Student: How does a helical minibinder grip a site where exposed aromatic rings sit among amides, charges and open backbone? Our target is the bacteriocin immunity protein of Periweissella cryptocerci.

The target sequence: MVITHSSGCYVSDRRSRQPVSIERWLISMHNEKRIALGKNSEELVDVLYNSIDMTNNTKLTELKAVLLKVFKHLQAGEAPEGLLNKLVNYINFNAYTEGYYFTDEQQQIIRELTDIGNRAGVNSRYRSNYGDVSQF

The starting binder: QSYEEAQQRAFNQFLLKVNEARNKAAREGDEKEAKKKAKREIEKLPPEFKEQATKLYKKFESQQ

Structure prediction before any mutation:
């Protein structure tokens, strides 16, 4: 009979004791931080979305559609770093090429999103997709 | 962090700083300072991004 032990000791090849308890605690702390990051990311995107006034600026229609798609991906639990990296590169590229501007409040949100996106460690390919909405 | 991560952060910072300068120029009419800042930020980029950044900045100039 193979028994998993949770009393904090390890017997032989069964790491079911103390390391399991410590690993569970560390995993739980990590998960809480991941959940908090996801919720913060959702809120930032939601605030930015709601701050955009499309009245007399139809070029902002695509941006709002992209923000809505990103929000839904975050709600579904997609990791925020890579997704937000793609988002802020899209935002900054398209604001520049389409000639729209941001308020100071919107720019602060974009800076916070950029800080999260800069944590994306493995996907430099996101920069090559500037302006491509299909990546969302 | 990898070399690719550093390149990505540098280019993202460039785009962010250029758009901050554009927003300030639109608000305050300080276009000359915005151009100076954009050129300085381009010079900070890794060589492989300078051409892309220069194209992007020239597009910005043509829209002003």
């Amino acid at each position: 009979m193979v028994i998993t032990h949770s009393s904090g000791c390890y017997v032989s090849d069964r790491r079911s004791r103390q390391p399991v308890s410590i690993e569970r605690w560390l995993i739980s702390m990590h998960n809480e931080k991941r959940i908090a990051l996801g919720k913060n990311s959702e809120e930032l995107v939601d605030v930015l979305y709601n701050s955009i006034d499309m009245t007399n600026n139809t070029k902002l229609t695509e941006l709002k559609a992209v923000l809505l798609k990103v929000f839904k991906h975050l709600q579904a639990g997609e990791a925020p770093e890579g997704l937000l990296n793609k988002l802020v590169n899209y935002i900054n590229f398209n604001a520049y090429t389409e000639g729209y501007y941001f308020t100071d409040e919107q720019q602060q949100i974009i800076r916070e999103l950029t800080d999260i996106g800069n944590r994306a460690g493995v996907n430099s390919r996101y920069r090559s997709n500037y302006g491509d909405v299909s990546q969302f | 962090q990898s070399y690719e991560e550093a390149q990505q952060r540098a280019f993202n910072q460039f785009l962010l700083k250029v758009n901050e300068a554009r927003n300030k120029a639109a608000r305050e009419g300080d276009e000359k300072e915005a151009k100076k800042k954009a050129k300085r930020e381009i010079e900070k980029l890794p060589p492989e991004f300078k051409e892309q950044a220069t194209k992007l900045y020239k597009k910005f100039e043509s829209q002003q």

Tutor: Rings favor nonpolar cover, while buried polar groups need partners. The structures and binding outcomes we discuss are all computed, not measured. Each trial alters the template, our best design so far. Residues numbered up to 64 are the binder's; higher numbers are the target's.

Student: The first trial makes Glu4→Tyr and Asn12→Gln in helix 1. Glu4 grazes Arg127, and Asn12 hydrogen-bonds to Asn89 and Asn118. Is the variant preferred?

Tutor: No, the prediction is about even, so the template stays. Tyr4 brushes Tyr126, and Gln12 bonds to Asn89 but not Asn118. New links from Glu5 to Arg125 and Gln8 to Tyr130 may compensate.

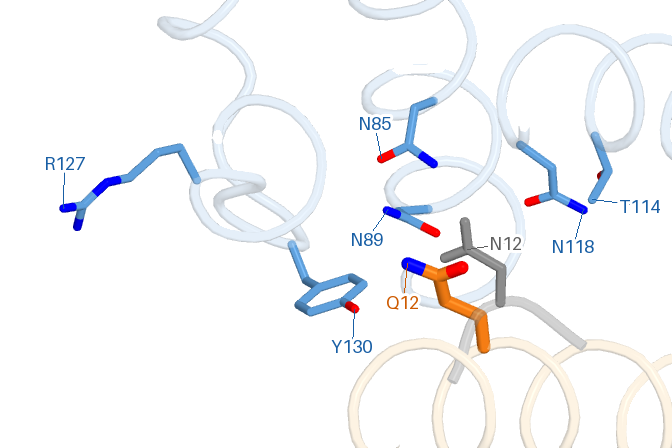
Asn12→Gln near Asn89, Asn118 and Tyr130, with the old side chain gray, the new one orange and target residues blue. Only one of the repeated predictions is pictured each time, with dashes for its possible hydrogen bonds; the discussion ignores those that don't recur across predictions.

Student: Next come Glu20→Asp and Arg22→Glu. Glu20 touches Gln107 and salt-bridges Arg111; Arg22 bonds to Ala95's backbone and lies against Tyr96 and Tyr101. Stronger or weaker?

Tutor: Weaker, as predicted, with no reliable placement on the target. The shorter aspartate may miss Arg111, or glutamate may be repelled by backbone carbonyls.

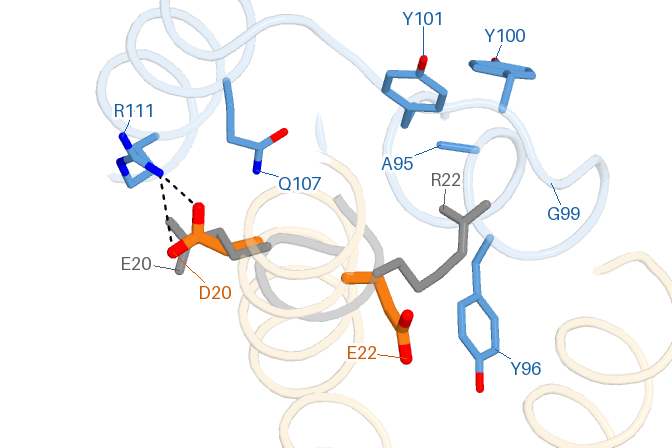
Arg22→Glu and Glu20→Asp, with Tyr96, Tyr101 and Arg111.

Student: How would Arg22→Asn with Asn23→Arg fare? Asn23 bonds to Gln107 and the backbone of Phe102.

Tutor: Likely worse than the template, and the modelled arrangement is uncertain. Arginine may be too long for position 23, though both substitutions are suspects.

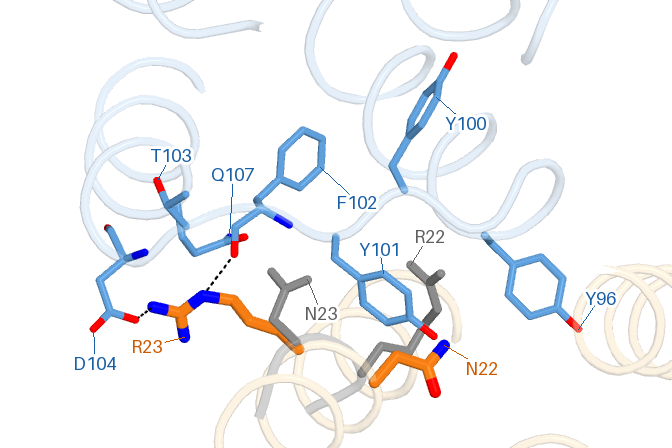
Asn23→Arg and Arg22→Asn, with Tyr101, Phe102 and Gln107.

Student: Would Glu4→Asn alone be preferred, given Glu4's faint contact with Arg127?

Tutor: Neither is predicted to bind better. Asn4 finds no lasting partner, which suggests this position contributes little.

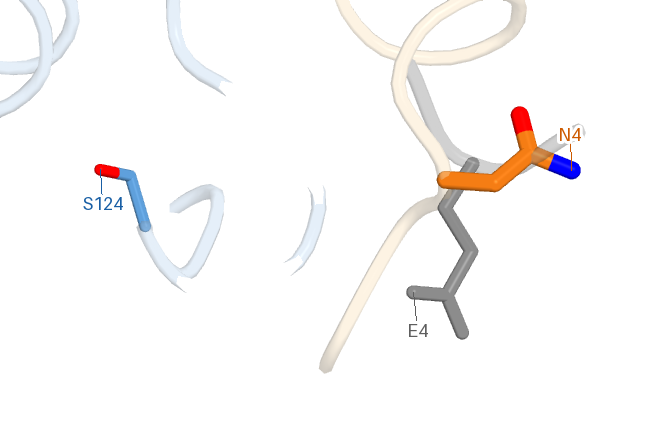
Glu4→Asn, with Ser124.

Student: Take Glu5→Lys, Arg22→Lys, Asn23→Gln and Lys59→His. Glu5 touches Gly121, residues 22 and 23 meet the stretch from Ala95 to Gln107, and Lys59, in helix 3, is free. Stronger or weaker?

Tutor: Predicted weaker, without a dependable binding geometry. Glutamine may overshoot asparagine's partners, but four substitutions obscure the cause.

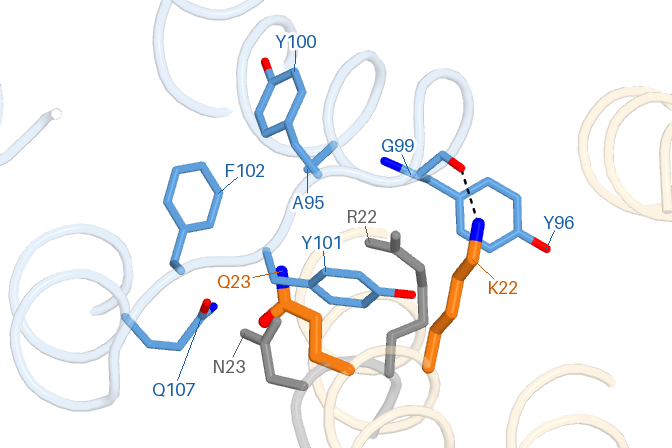
Arg22→Lys and Asn23→Gln, with Ala95, Phe102 and Gln107.

Student: What of Arg9→Leu, where the arginine rests against Asn118?

Tutor: Likely on par with the template. Leu9 meets Tyr126 instead, and Gln8 takes over Phe11's contact with Tyr130, apparently an even exchange.

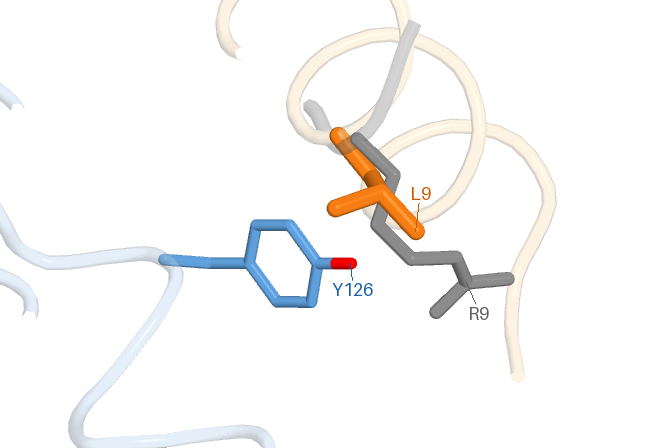
Arg9→Leu beside Tyr126, with the old binder overlaid on the new pose.

Student: Would Asn12→His with Leu16→Phe be preferred? Asn12 bonds to two target asparagines, and Leu16 leans on Arg111.

Tutor: No, they come out about equal in the prediction. His12 bonds to Asn89 and Tyr130 and touches Tyr126, while Phe16 keeps Arg111. Both rings seem to fit, but extra contact need not mean extra affinity.

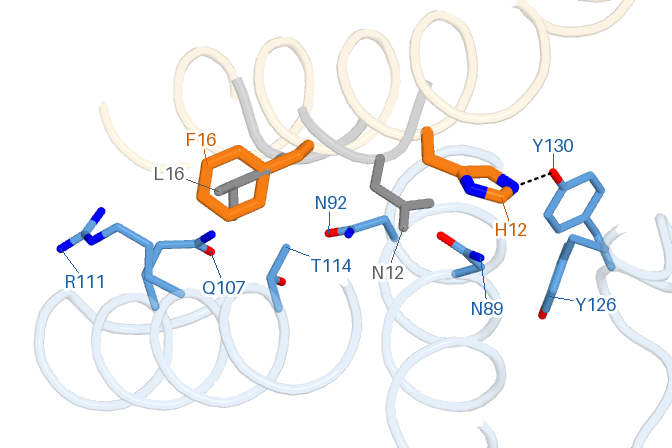
Asn12→His and Leu16→Phe, with Asn89, Arg111, Tyr126 and Tyr130.

Student: Now Leu15→Ala and Leu16→Val, where Leu15 sits against Asn92 and Tyr130, and Leu16 against Arg111. Stronger or weaker?

Tutor: Weaker is expected, and no convincing complex emerges. Shrinking both neighbors may leave a gap, and valine is also less suited to a helix.

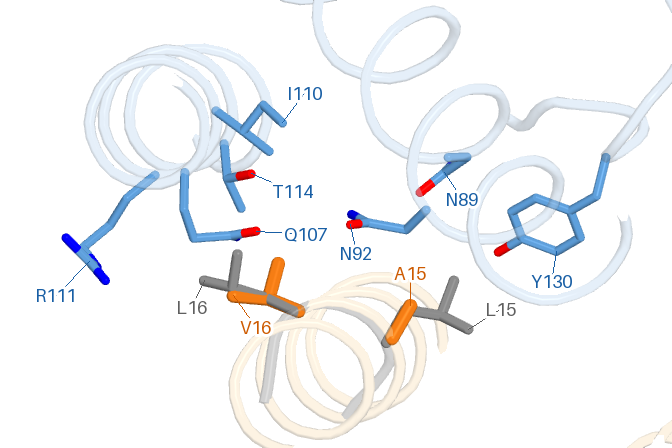
Leu16→Val and Leu15→Ala, with Asn92, Arg111 and Tyr130.

Student: How would Arg22→Tyr and Ala26→Phe fare? Both original residues touch Tyr101.

Tutor: Probably worse, with the predicted placement unresolved. Two added rings may crowd the target's tyrosines rather than stack with them.

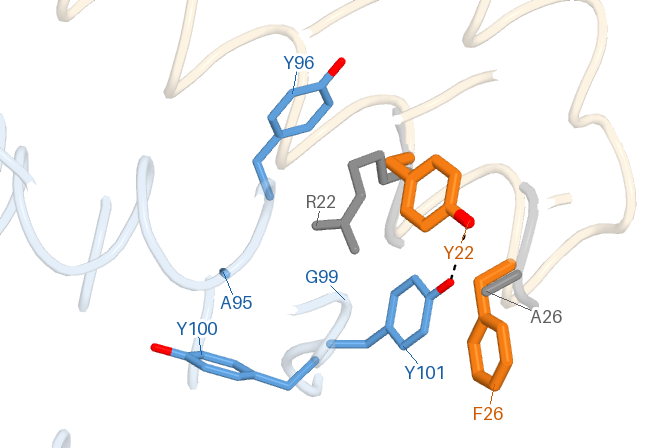
Arg22→Tyr and Ala26→Phe, with Tyr96 and Tyr101.

Student: Is Arg22→Asp with Gln64→Asn preferred? Arg22 has its backbone bond and two tyrosines; the terminal Gln64 has no regular partner.

Tutor: No, the prediction favors the template and leaves the variant's position unclear. Aspartate is the likelier cause, putting negative charge beside rings and a carbonyl.

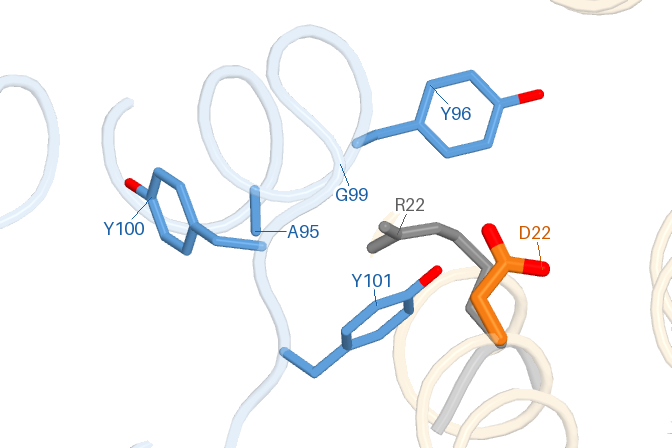
Arg22→Asp, with Ala95, Tyr96 and Tyr101.

Student: Consider Leu15→Asn and Gln52→Phe. Leu15 touches Asn92 and Tyr130, while Gln52, in helix 3, stays clear of the target. Stronger or weaker?

Tutor: Neither, by prediction. Asn15 keeps Asn92 but loses Tyr130, and Phe52 remains unengaged. Position 15 apparently tolerates a polar side chain of roughly leucine's shape.

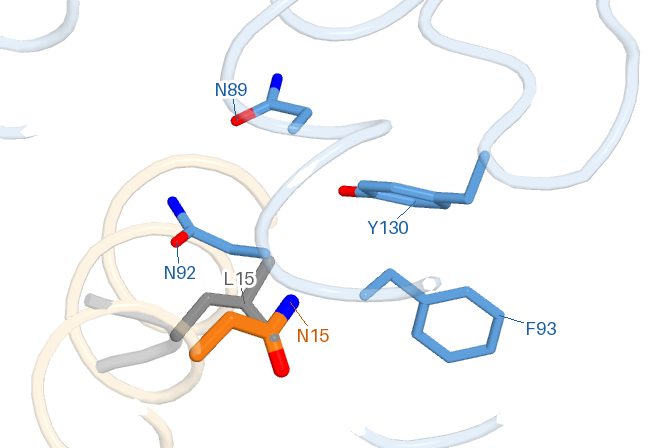
Leu15→Asn, with Asn92, Phe93 and Tyr130.

Student: How would Arg9→Gln and Glu31→Met fare? Arg9 touches Asn118, and Glu31, in helix 2, has no stable contact.

Tutor: Likely better, and this becomes the template. Gln9 lets go of the target, Met31 reaches Tyr101, and Glu5 meets Val122. Methionine's flexible nonpolar chain plausibly suits the ring, though the pair shares the credit.

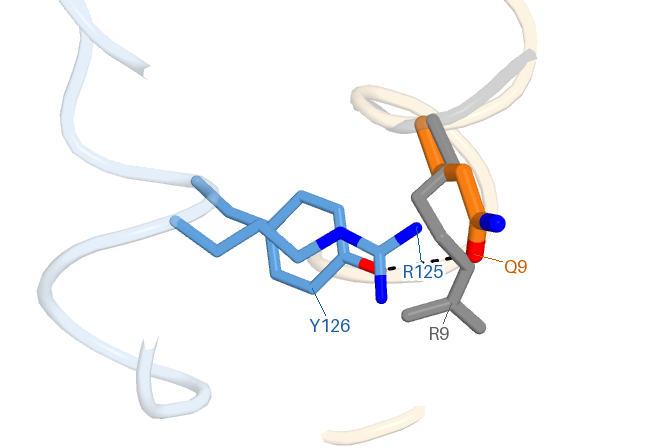
Arg9→Gln near Arg125 and Tyr126, with the old binder overlaid on the new pose.

Student: Then Glu5→Tyr, Asn12→Phe, Glu20→Phe and Arg22→Tyr. Here Glu5 touches Val122, Asn12 meets Asn89 and Tyr130, Glu20 pairs with Arg111, and Arg22 bonds to the backbones of Ala95 and Tyr100. Is that preferred?

Tutor: No, the template is predicted to bind far better, and the variant has no trustworthy placement. These rings cannot preserve the salt bridge, and probably sacrifice hydrogen bonds while adding bulk.

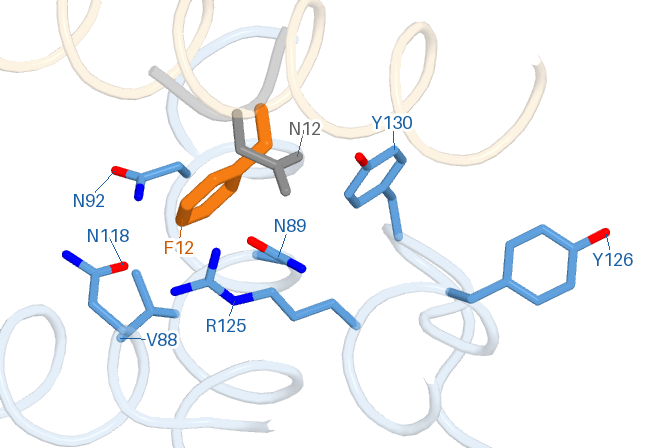
Asn12→Phe, with Asn89, Asn92 and Tyr130.

Student: Lys59 now rests against Thr97. Is Lys59→Tyr stronger or weaker?

Tutor: Weaker in the prediction. Tyr59 still touches Thr97, so the contacts don't explain it. Losing a positive charge near Glu98 is one possibility.

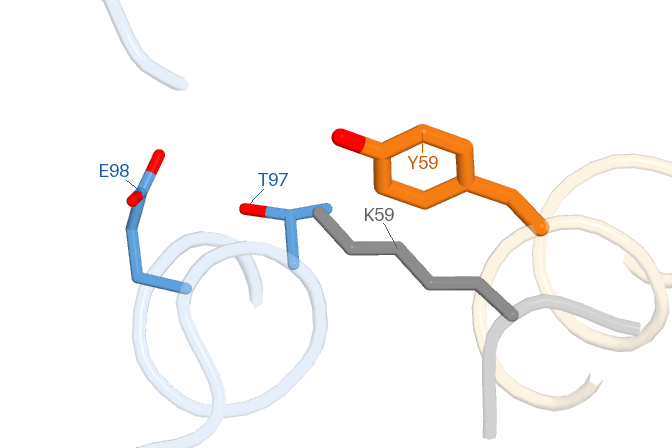
Lys59→Tyr, with Thr97 and Glu98.

Student: How would Ala53→Gly fare, at a helix 3 position with no sustained target contact?

Tutor: It is predicted to be far better, and becomes the template. Gly53 makes no contact either, so the interface offers no explanation. Glycine usually destabilizes helices, but here removing a methyl might let them settle differently.

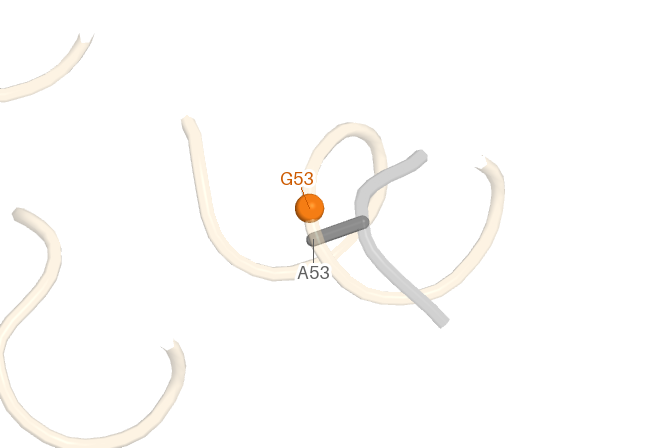
Ala53→Gly, with no target residue close enough to draw.

Student: Would Lys37→Glu be preferred? That helix 2 lysine is also off the interface.

Tutor: No, the template is expected to bind better. Glu37 stays off the target, but Asn12 loses its Asn89 bond and Asn23 its Tyr101 contact, despite gains for Gln8 at Ser128 and Asn12 at Tyr130. The charge reversal may act indirectly.

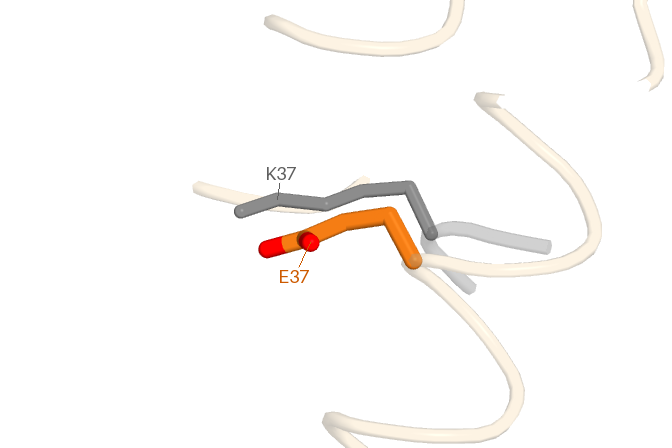
Lys37→Glu, with no target residue near enough to show.

Student: Next are Glu5→Gln and Phe60→Lys. Glu5 skims Gly121 through Ser124, and Phe60, in helix 3, lies against Tyr96. Stronger or weaker?

Tutor: Much weaker, as modelled. Gln5 touches Gly121 and Val122, and Lys60 still meets Tyr96, even bonding to its backbone. But Asn19 loses Tyr96, Arg27 loses Asp104, and Met31 loses Tyr101. I suspect Phe60's ring supports that whole region, though it is not changed alone.

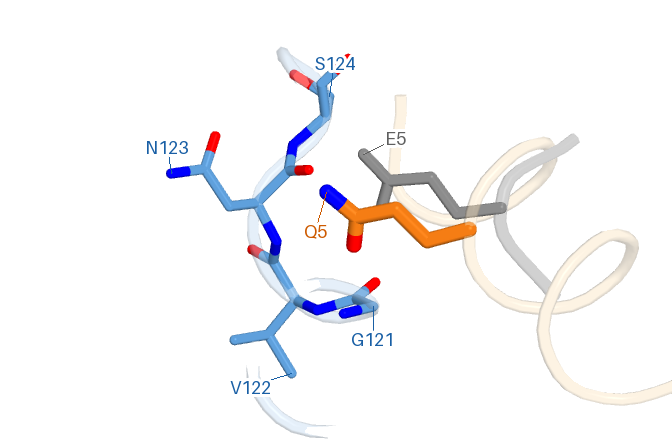
Glu5→Gln, with Gly121, Val122, Asn123 and Ser124.

Student: How would Arg22→Ala, Asn23→Ser, Lys32→Glu and Leu56→Val fare? Arg22 bonds to the Ala95 and Tyr100 backbones, and Asn23 to Gln107 and Phe102's backbone. Lys32 is free, and Leu56 covers Phe93 and Tyr96.

Tutor: Likely better, so it becomes the template. Ala22 gives up the backbone bonds but touches Tyr96 and Tyr101, and Ser23 keeps the Phe102 bond. Val56 retains both rings, while Glu32 stays free. Arg27 gains a bond to Phe102's backbone, Asn19 shifts its bond from Asn92's backbone to its side chain, and Gln63 loses one to Thr97. Smaller side chains may allow a closer fit, though no substitution is isolated. Arg22 appears dispensable in this setting.

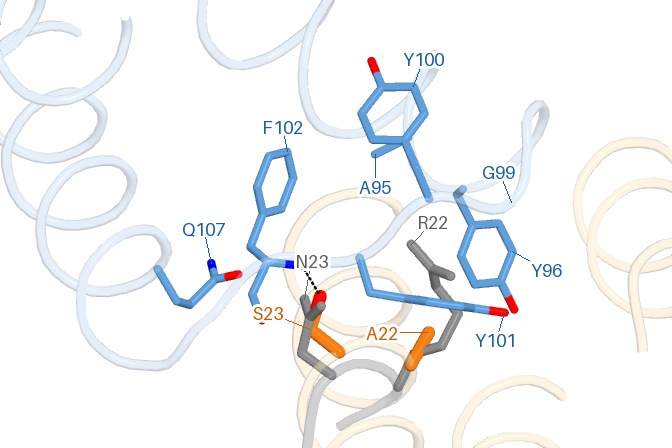
Arg22→Ala and Asn23→Ser, with Tyr96, Tyr101, Phe102 and Gln107.

Student: Which design is best overall?

Tutor: That one, predicted to bind far better than the start, with a confidently modelled interface. It carries Arg9→Gln, Arg22→Ala, Asn23→Ser, Glu31→Met, Lys32→Glu, Ala53→Gly and Leu56→Val.

Its sequence: QSYEEAQQQAFNQFLLKVNEAASKAAREGDMEEAKKKAKREIEKLPPEFKEQGTKVYKKFESQQ

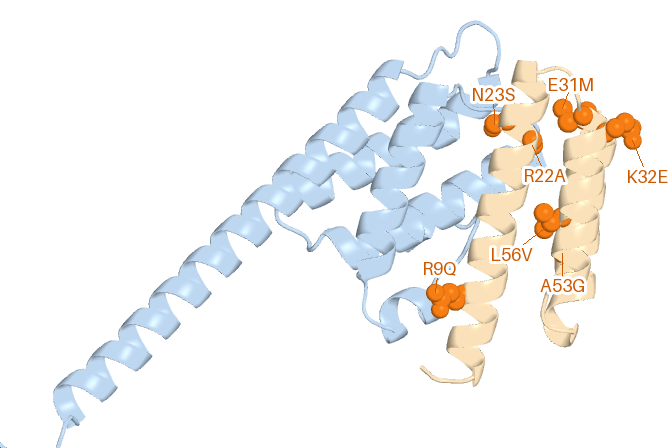
The whole final complex, target pale blue and binder pale orange, with side chains that differ from the start as orange spheres.

Student: So what does this target want from a binder?

Tutor: The predictions favor nonpolar cover for its rings: Val18, Ala22, Val56 and Phe60 around Tyr96, Ala22, Ala26 and Met31 at Tyr101, and Phe11 and Leu15 at Tyr130. Polar partners flank that cover. Position 12 takes a hydrogen-bonding side chain near Asn89 and Tyr130, Asn19 pairs with Asn92, and a short polar residue at 23 meets Phe102's backbone. Glu20 and Arg27 complement Arg111 and Asp104. Away from the target, glycine at 53 is strongly favored, while positions 4 and 9 seem permissive.

The predictions disfavor tyrosine at 59 and glutamate at 37. From combined substitutions, and so less certainly, they also argue against acids or rings at 22, long side chains at 23, shrinking 15 and 16 together, and giving up Glu20 or Phe60.